The starting design was a 64-residue minibinder that laid two helices against its target, the [ribosomal protein bS18]-alanine N-acetyltransferase from unclassified Nitrospirota.

Target sequence: MTEILFQRMKEEDLPEVLGIATLSFTAPWSEALFRIELQSPLSRPIVARQQGRIAGYLCSNLVLDEAQVLDLAVRPDLRRQGIASALIRETLACLRGKGCRAVFLEVRASNRAALALYAAEGFEVTGTRKNYYTSPLEDAVTMVLRFNS

Starting binder: MTIREKIEELQREAREANRRYRHARHGDGQDLSDPEFAEMKRNVEDLVRELERYVKELEELEAQ

Co-folded model of the target and the binder:
Amino acid sequence: MTEILFQRMKEEDLPEVLGIATLSFTAPWSEALFRIELQSPLSRPIVARQQGRIAGYLCSNLVLDEAQVLDLAVRPDLRRQGIASALIRETLACLRGKGCRAVFLEVRASNRAALALYAAEGFEVTGTRKNYYTSPLEDAVTMVLRFNS
Amino acid sequence: MTIREKIEELQREAREANRRYRHARHGDGQDLSDPEFAEMKRNVEDLVRELERYVKELEELEAQ
Repeated sequence: MTEILFQRMKEEDLPEVLGIATLSFTAPWSEALFRIELQSPLSRPIVARQQGRIAGYLCSNLVLDEAQVLDLAVRPDLRRQGIASALIRETLACLRGKGCRAVFLEVRASNRAALALYAAEGFEVTGTRKNYYTSPLEDAVTMVLRFNS
Repeated sequence: MTIREKIEELQREAREANRRYRHARHGDGQDLSDPEFAEMKRNVEDLVRELERYVKELEELEAQ
């Protein structure tokens, strides 16, 4: 009953995706920013669909052998059901298959749940960036996952 | 500049442009408009496309 299906994000998904982003962030991406990722051949925006509705999304890109997680959110009412972890694992599997060697991301220093989530998926802390986020102003923790050679 | 040297230059430029895009989306670009973000992404795409053209040219040359 709680099967998760992953699909590439489509234009018709944007109303649900924007809704999740607005519930998840004080400064969510605009529709235009999501459209940039939808249109780019370098990007792989995906949705996690559960019972016919979008439960979460992840936007990543890959340039050469380096990828970045640009945005990740799960519906607040569906958190702690492994959906974020499943989105990460699906993305990492795809990136590995495309010859990616390293995946980079930033997390708000106060976001202990996300830090634990990424650490559990194999990301390692590489440093901090002071006052990286704005709204509110906050430091970032930088993390990287390197695939085995 | 050789084809191989141009490829190496484009690889560095593409990585740098993509890193700047990521940082702009999070904090460094808080004053940027949506069209400015689109231009940054398009620049990354253009660098990758140009790189792919040079790689293909080199492969065709070496296959002869």

On the binder's first helix, R15 formed salt bridges with target D65 and E66, R22 with target E106, and R25 with target E37, while N18 hydrogen-bonded to target N61 and Q68. The second helix covered the target's hydrophobic L33, I36, L42 and L64. Every structure, gain, loss and tie described here was computed rather than measured. Each mutant was built on and compared with the reference, the best design up to that point.

Grafting Q30F onto the starting design greatly loosened its predicted grip. In the binder's loop, Q30 had only grazed target T134, whereas phenylalanine lay against target L33 and L70. Binder N18 lost its hydrogen bonds to target Q68, suggesting that accommodating the ring disturbed the first helix.

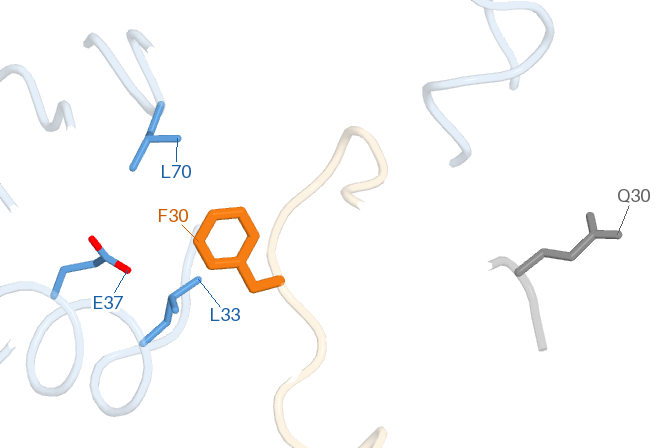
Q30F near target L33, E37 and L70, with the old binder laid onto the new pose (old side chain gray, new orange, target residues blue). Throughout, dashed lines are the polar contacts of just the one model drawn; the text counts only contacts that most of the models share.

Compared with the reference, A14L was predicted to bind far more weakly. The first-helix alanine had just brushed target V63, and leucine pressed against V63 and L64. Hydrogen bonds from binder N18 to target Q68 and binder H23 to target Y132 disappeared, so the bulk may have displaced the helix.

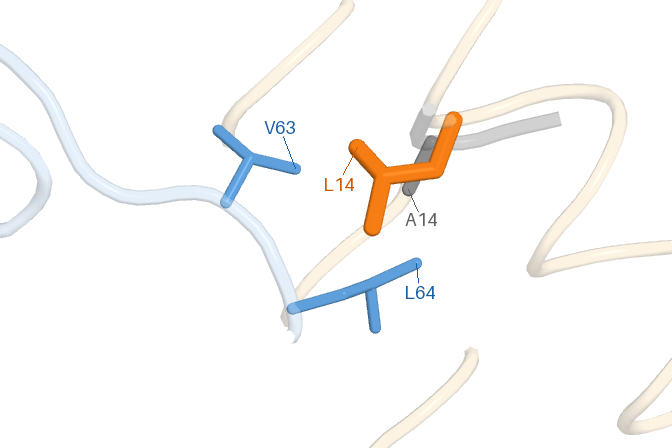
A14L beside target V63 and L64.

Adding Q11L was expected to weaken binding. Both side chains rested on target L64 from the first helix, so the more hydrophobic one found no new partner. Meanwhile, binder R15 lost touch with that leucine, and binder H23 lost its hydrogen bond to target Y132.

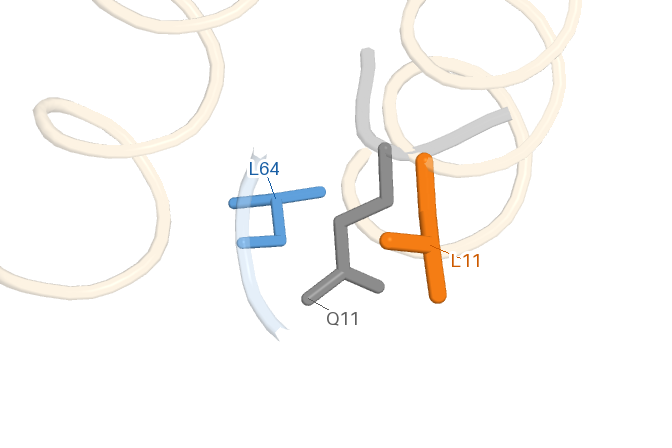
Q11L beside target L64.

The D28N mutant was modelled on par with the reference. This loop position skimmed target R129 before and Y132 afterward, so its charge probably contributed little. The starting design remained the reference.

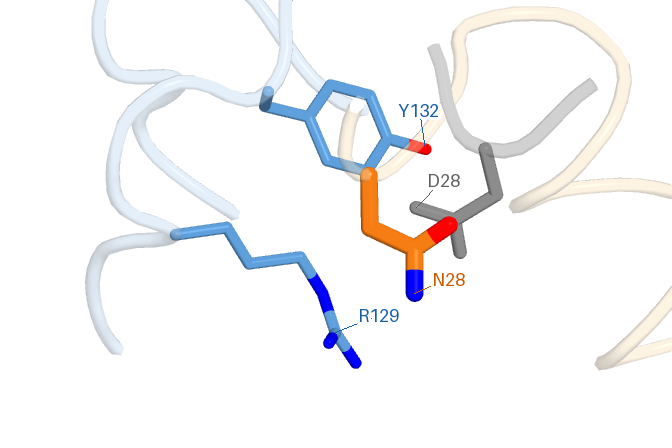
D28N near target R129 and Y132.

Introducing V48I left the predicted grip about the same. On the second helix, the slightly larger side chain traded target L42 for V63 and L64, apparently an even exchange of hydrophobic contact. Valine was retained.

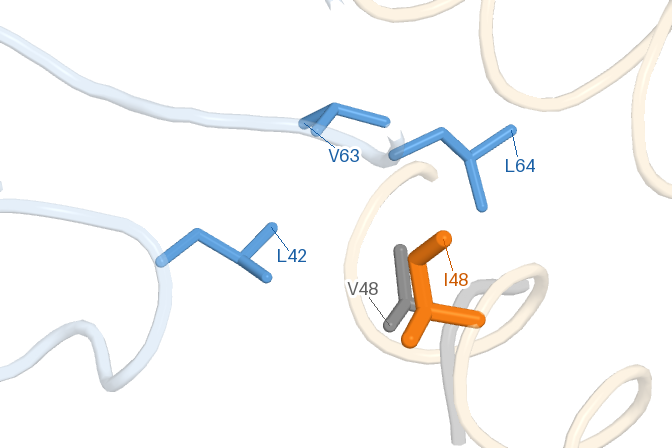
V48I with target L42, V63 and L64.

Against the reference, F37K gave stronger predicted binding. Both residues leaned on target L33 from the second helix, as lysine can do with its hydrocarbon stem. Its charged tip may have suited the surroundings better, but the contacts did not explain the gain. F37K was carried forward.

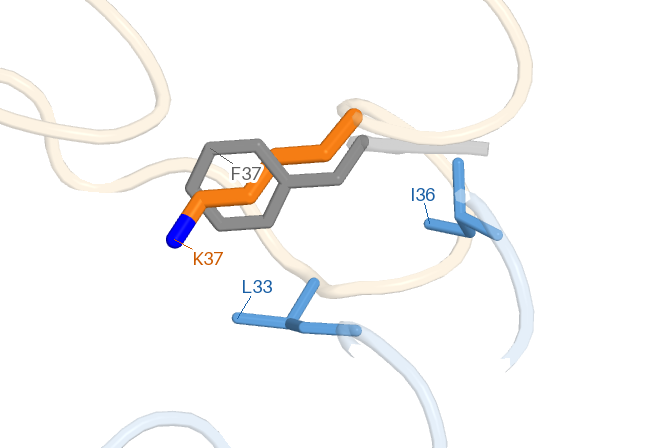
F37K near target L33 and I36.

Adding R22L to this new reference was expected to make binding much weaker. Arginine had stretched along target Q68, L70 and E106, pairing with the glutamate's charge. Leucine reached only Q68, and the missing reach and salt bridge probably both mattered.

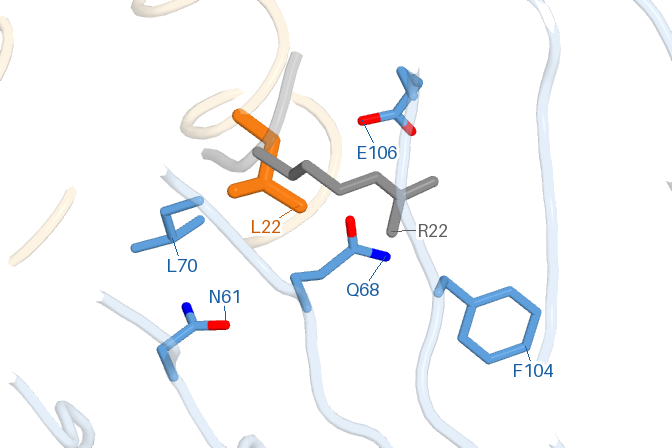
R22L with target N61, Q68, L70, F104 and E106.

The V48L mutant was computed to bind more loosely than the reference. Leucine kept valine's contact with target L42 and added V63 and L64. The extra contact did not account for the loss, though leucine's different shape may have fitted less comfortably.

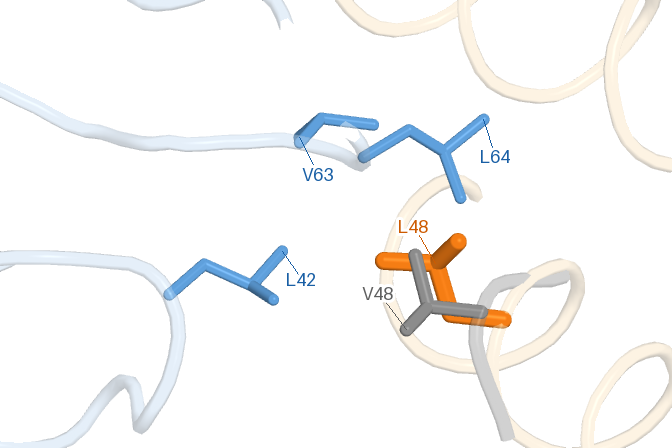
V48L with target L42, V63 and L64.

Placing A14W on the reference sharply loosened its predicted grip. The mutant could not be positioned reliably on the target, so its contacts were unknown. As with leucine, a plausible reading was that the space by target V63 was too small.

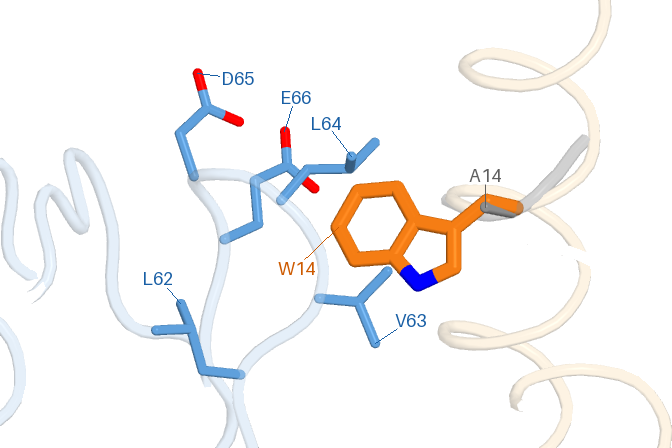
A14W laid onto the earlier design's pose, beside target L62 through E66.

Relative to the reference, the double mutant R25M and H26Q was predicted to be stronger. Near the end of the first helix, M25 gave up arginine's salt bridge to target E37 and its hydrogen bond to the L33 backbone, but stayed against W29 and L33 and gained a backbone hydrogen bond to W29. Binder Q26 preserved histidine's bonds to the backbone of target V69 and L70 and added one to Y132. Either mutation could have been responsible, and both joined F37K in the reference.

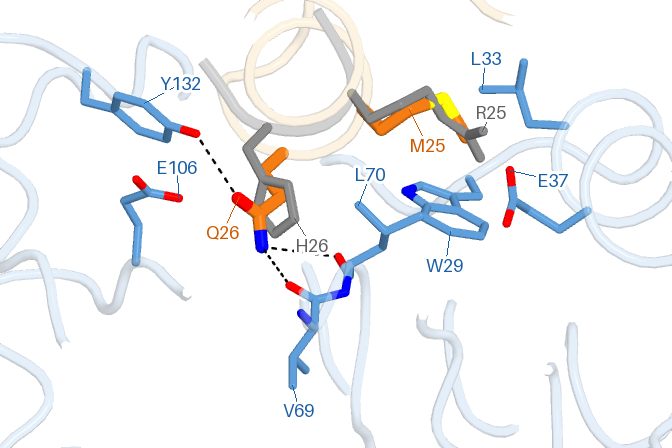
R25M and H26Q among target W29, L33, E37, V69, L70 and Y132.

Adding A14L and R22L together was expected to weaken binding. Binder L14 again met target V63 and L64. Binder L22 now reached target Q68, L70 and E106, but could supply neither arginine's hydrogen bond to Q68 nor its salt bridge. Nonpolar contact seemed a poor substitute, although the two effects could not be separated here.

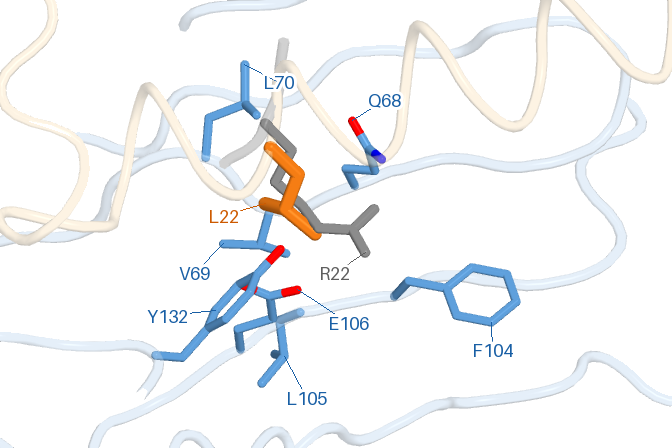
R22L in the double mutant, near target Q68, L70, F104 and E106.

The L51V mutant came out level with the reference in predicted binding. The shorter second-helix side chain still touched target L64, which may have been all this position required. It was not adopted.

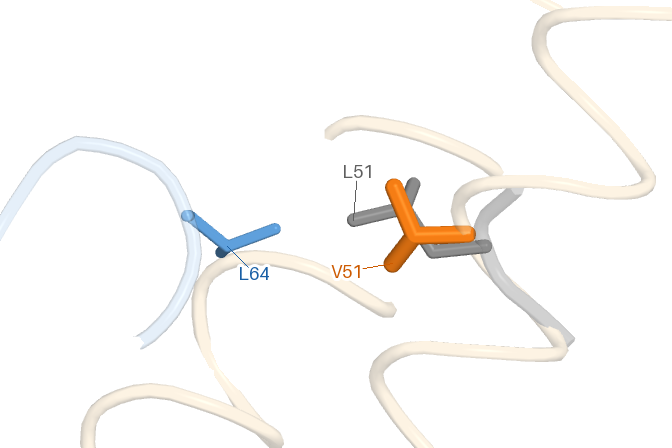
L51V beside target L64.

Substituting L51M left the modelled grip essentially unchanged. Flexible methionine met target L64 as leucine had, suggesting a contact tolerant of different shapes, and leucine stayed.

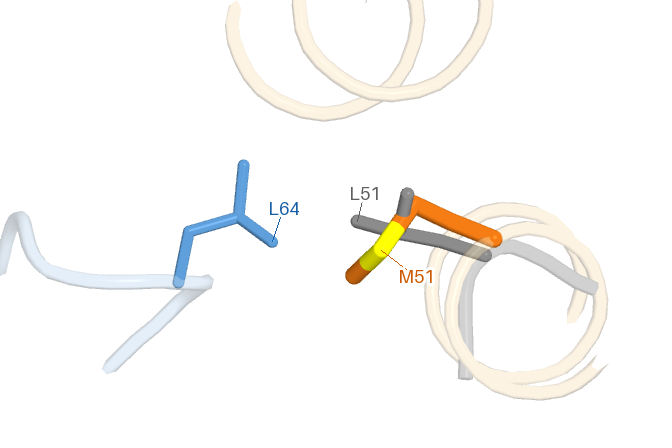
L51M beside target L64.

Set against the reference, V48F was predicted to be far weaker. The ring kept target L42 and added L64, while binder R22 lost its hydrogen bond to target Q68. Taken with the isoleucine and leucine results, this suggested a site suited to compact side chains that branch close to the backbone.

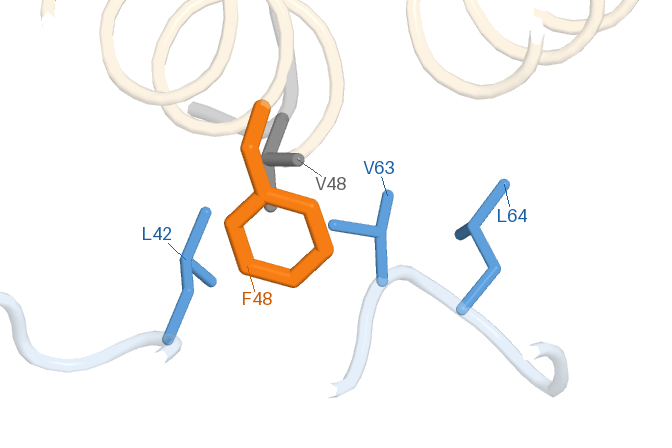
V48F with target L42, V63 and L64.

Adding D34I was expected to make little difference to binding. Early in the second helix, isoleucine gave up aspartate's hydrogen bond to target S30, kept L33 and picked up A32. The hydrophobic gain may have offset the polar loss, and the reference stood.

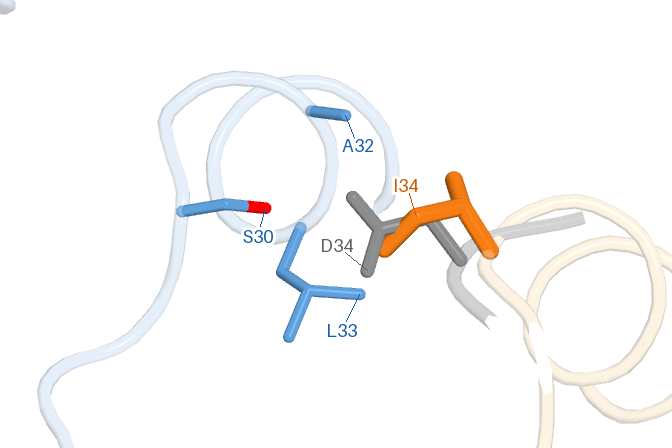
D34I near target S30, A32 and L33.

The K41M mutant was computed to bind more tightly than the reference. On the second helix, lysine had touched target I36, with a salt bridge to E37 and a hydrogen bond to S43. Methionine dropped those polar links and settled against target I36 and S40, while binder Y21 also reached I36 and binder H23 bonded to target R129. Burying a charge means stripping away water, a cost that lysine's partners may not have repaid. K41M was carried forward.

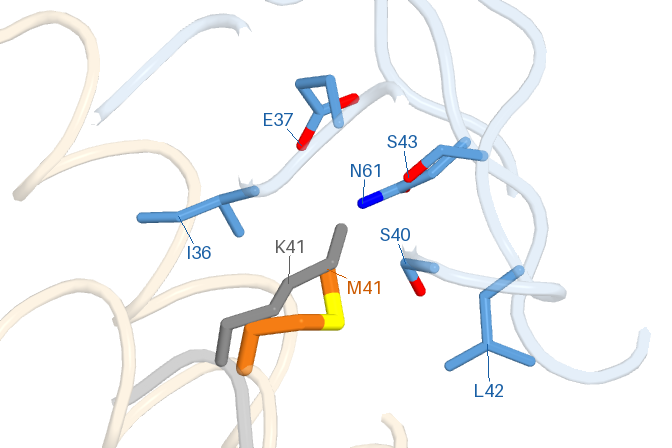
K41M among target I36, E37, S40, L42, S43 and N61.

Grafting L51I onto that reference left its predicted grip much the same. Isoleucine maintained the contact with target L64. Binder H23 lost hydrogen bonds to target R129 and Y132 at no evident cost, a caution against blaming earlier losses on that histidine alone. Leucine was kept.

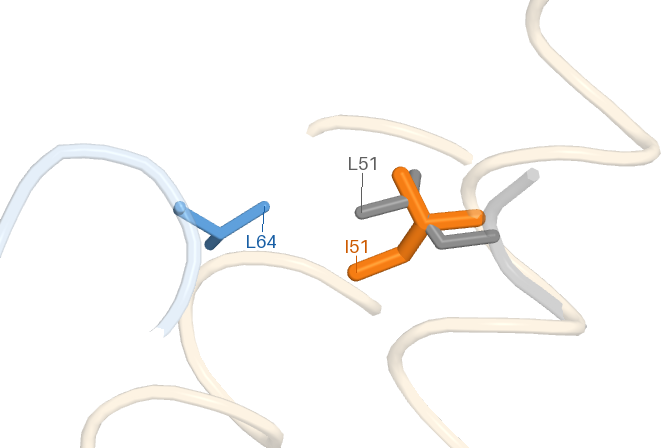
L51I beside target L64.

Compared with the reference, R15Y with R19K gave weaker predicted binding. On the first helix, tyrosine still lay against target L64 and E66, but replaced the salt bridges to D65 and E66 with a hydrogen bond to D65. Binder K19 lost arginine's bridge to target E66 and sat near the likewise positive target R129. Poorer charge pairing was the likely cause, though neither mutation was tested alone.

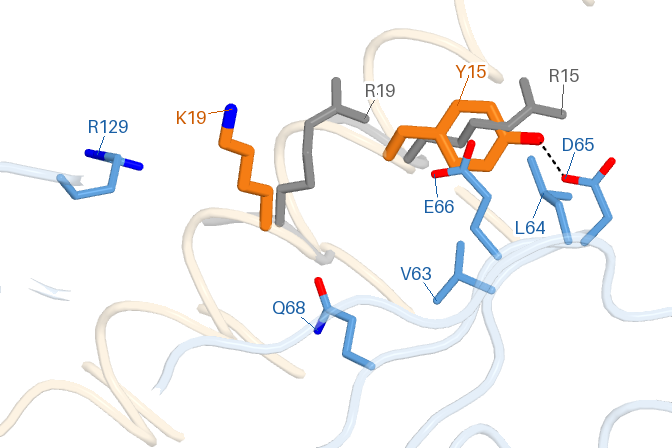
R15Y and R19K near target L64, D65, E66 and R129.

The best design therefore carried R25M, H26Q, F37K and K41M. It was predicted to bind far better than the start, with a confidently modelled interface.

Final binder: MTIREKIEELQREAREANRRYRHAMQGDGQDLSDPEKAEMMRNVEDLVRELERYVKELEELEAQ

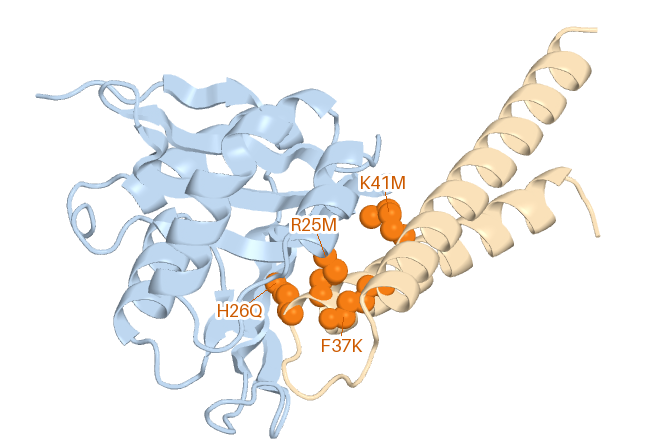
The final complex, with the target pale blue, the binder pale orange and the side chains of R25M, H26Q, F37K and K41M as orange spheres.

For this target, the predictions favored a first helix rich in polar partners: R15 and R19 facing target D65 and E66, R22 reaching target E106, and N18 bonding to target N61 and Q68. They also favored M25 and Q26 as a pair, the former a nonpolar cover for target W29 and L33, the latter a hydrogen-bonding partner for target Y132 and the V69 and L70 backbone.

On the binder's second helix, they preferred lysine to phenylalanine at 37, uncharged methionine at 41 against target I36, and valine or isoleucine at 48. Binder position 51 accepted every hydrophobic residue tried against target L64. The changes to avoid were enlarging A14, putting leucine or phenylalanine at 48, placing leucine at 11 or phenylalanine at 30, and replacing the arginines that faced target D65, E66 and E106. Added hydrophobic contact alone was an unreliable guide to better predicted binding.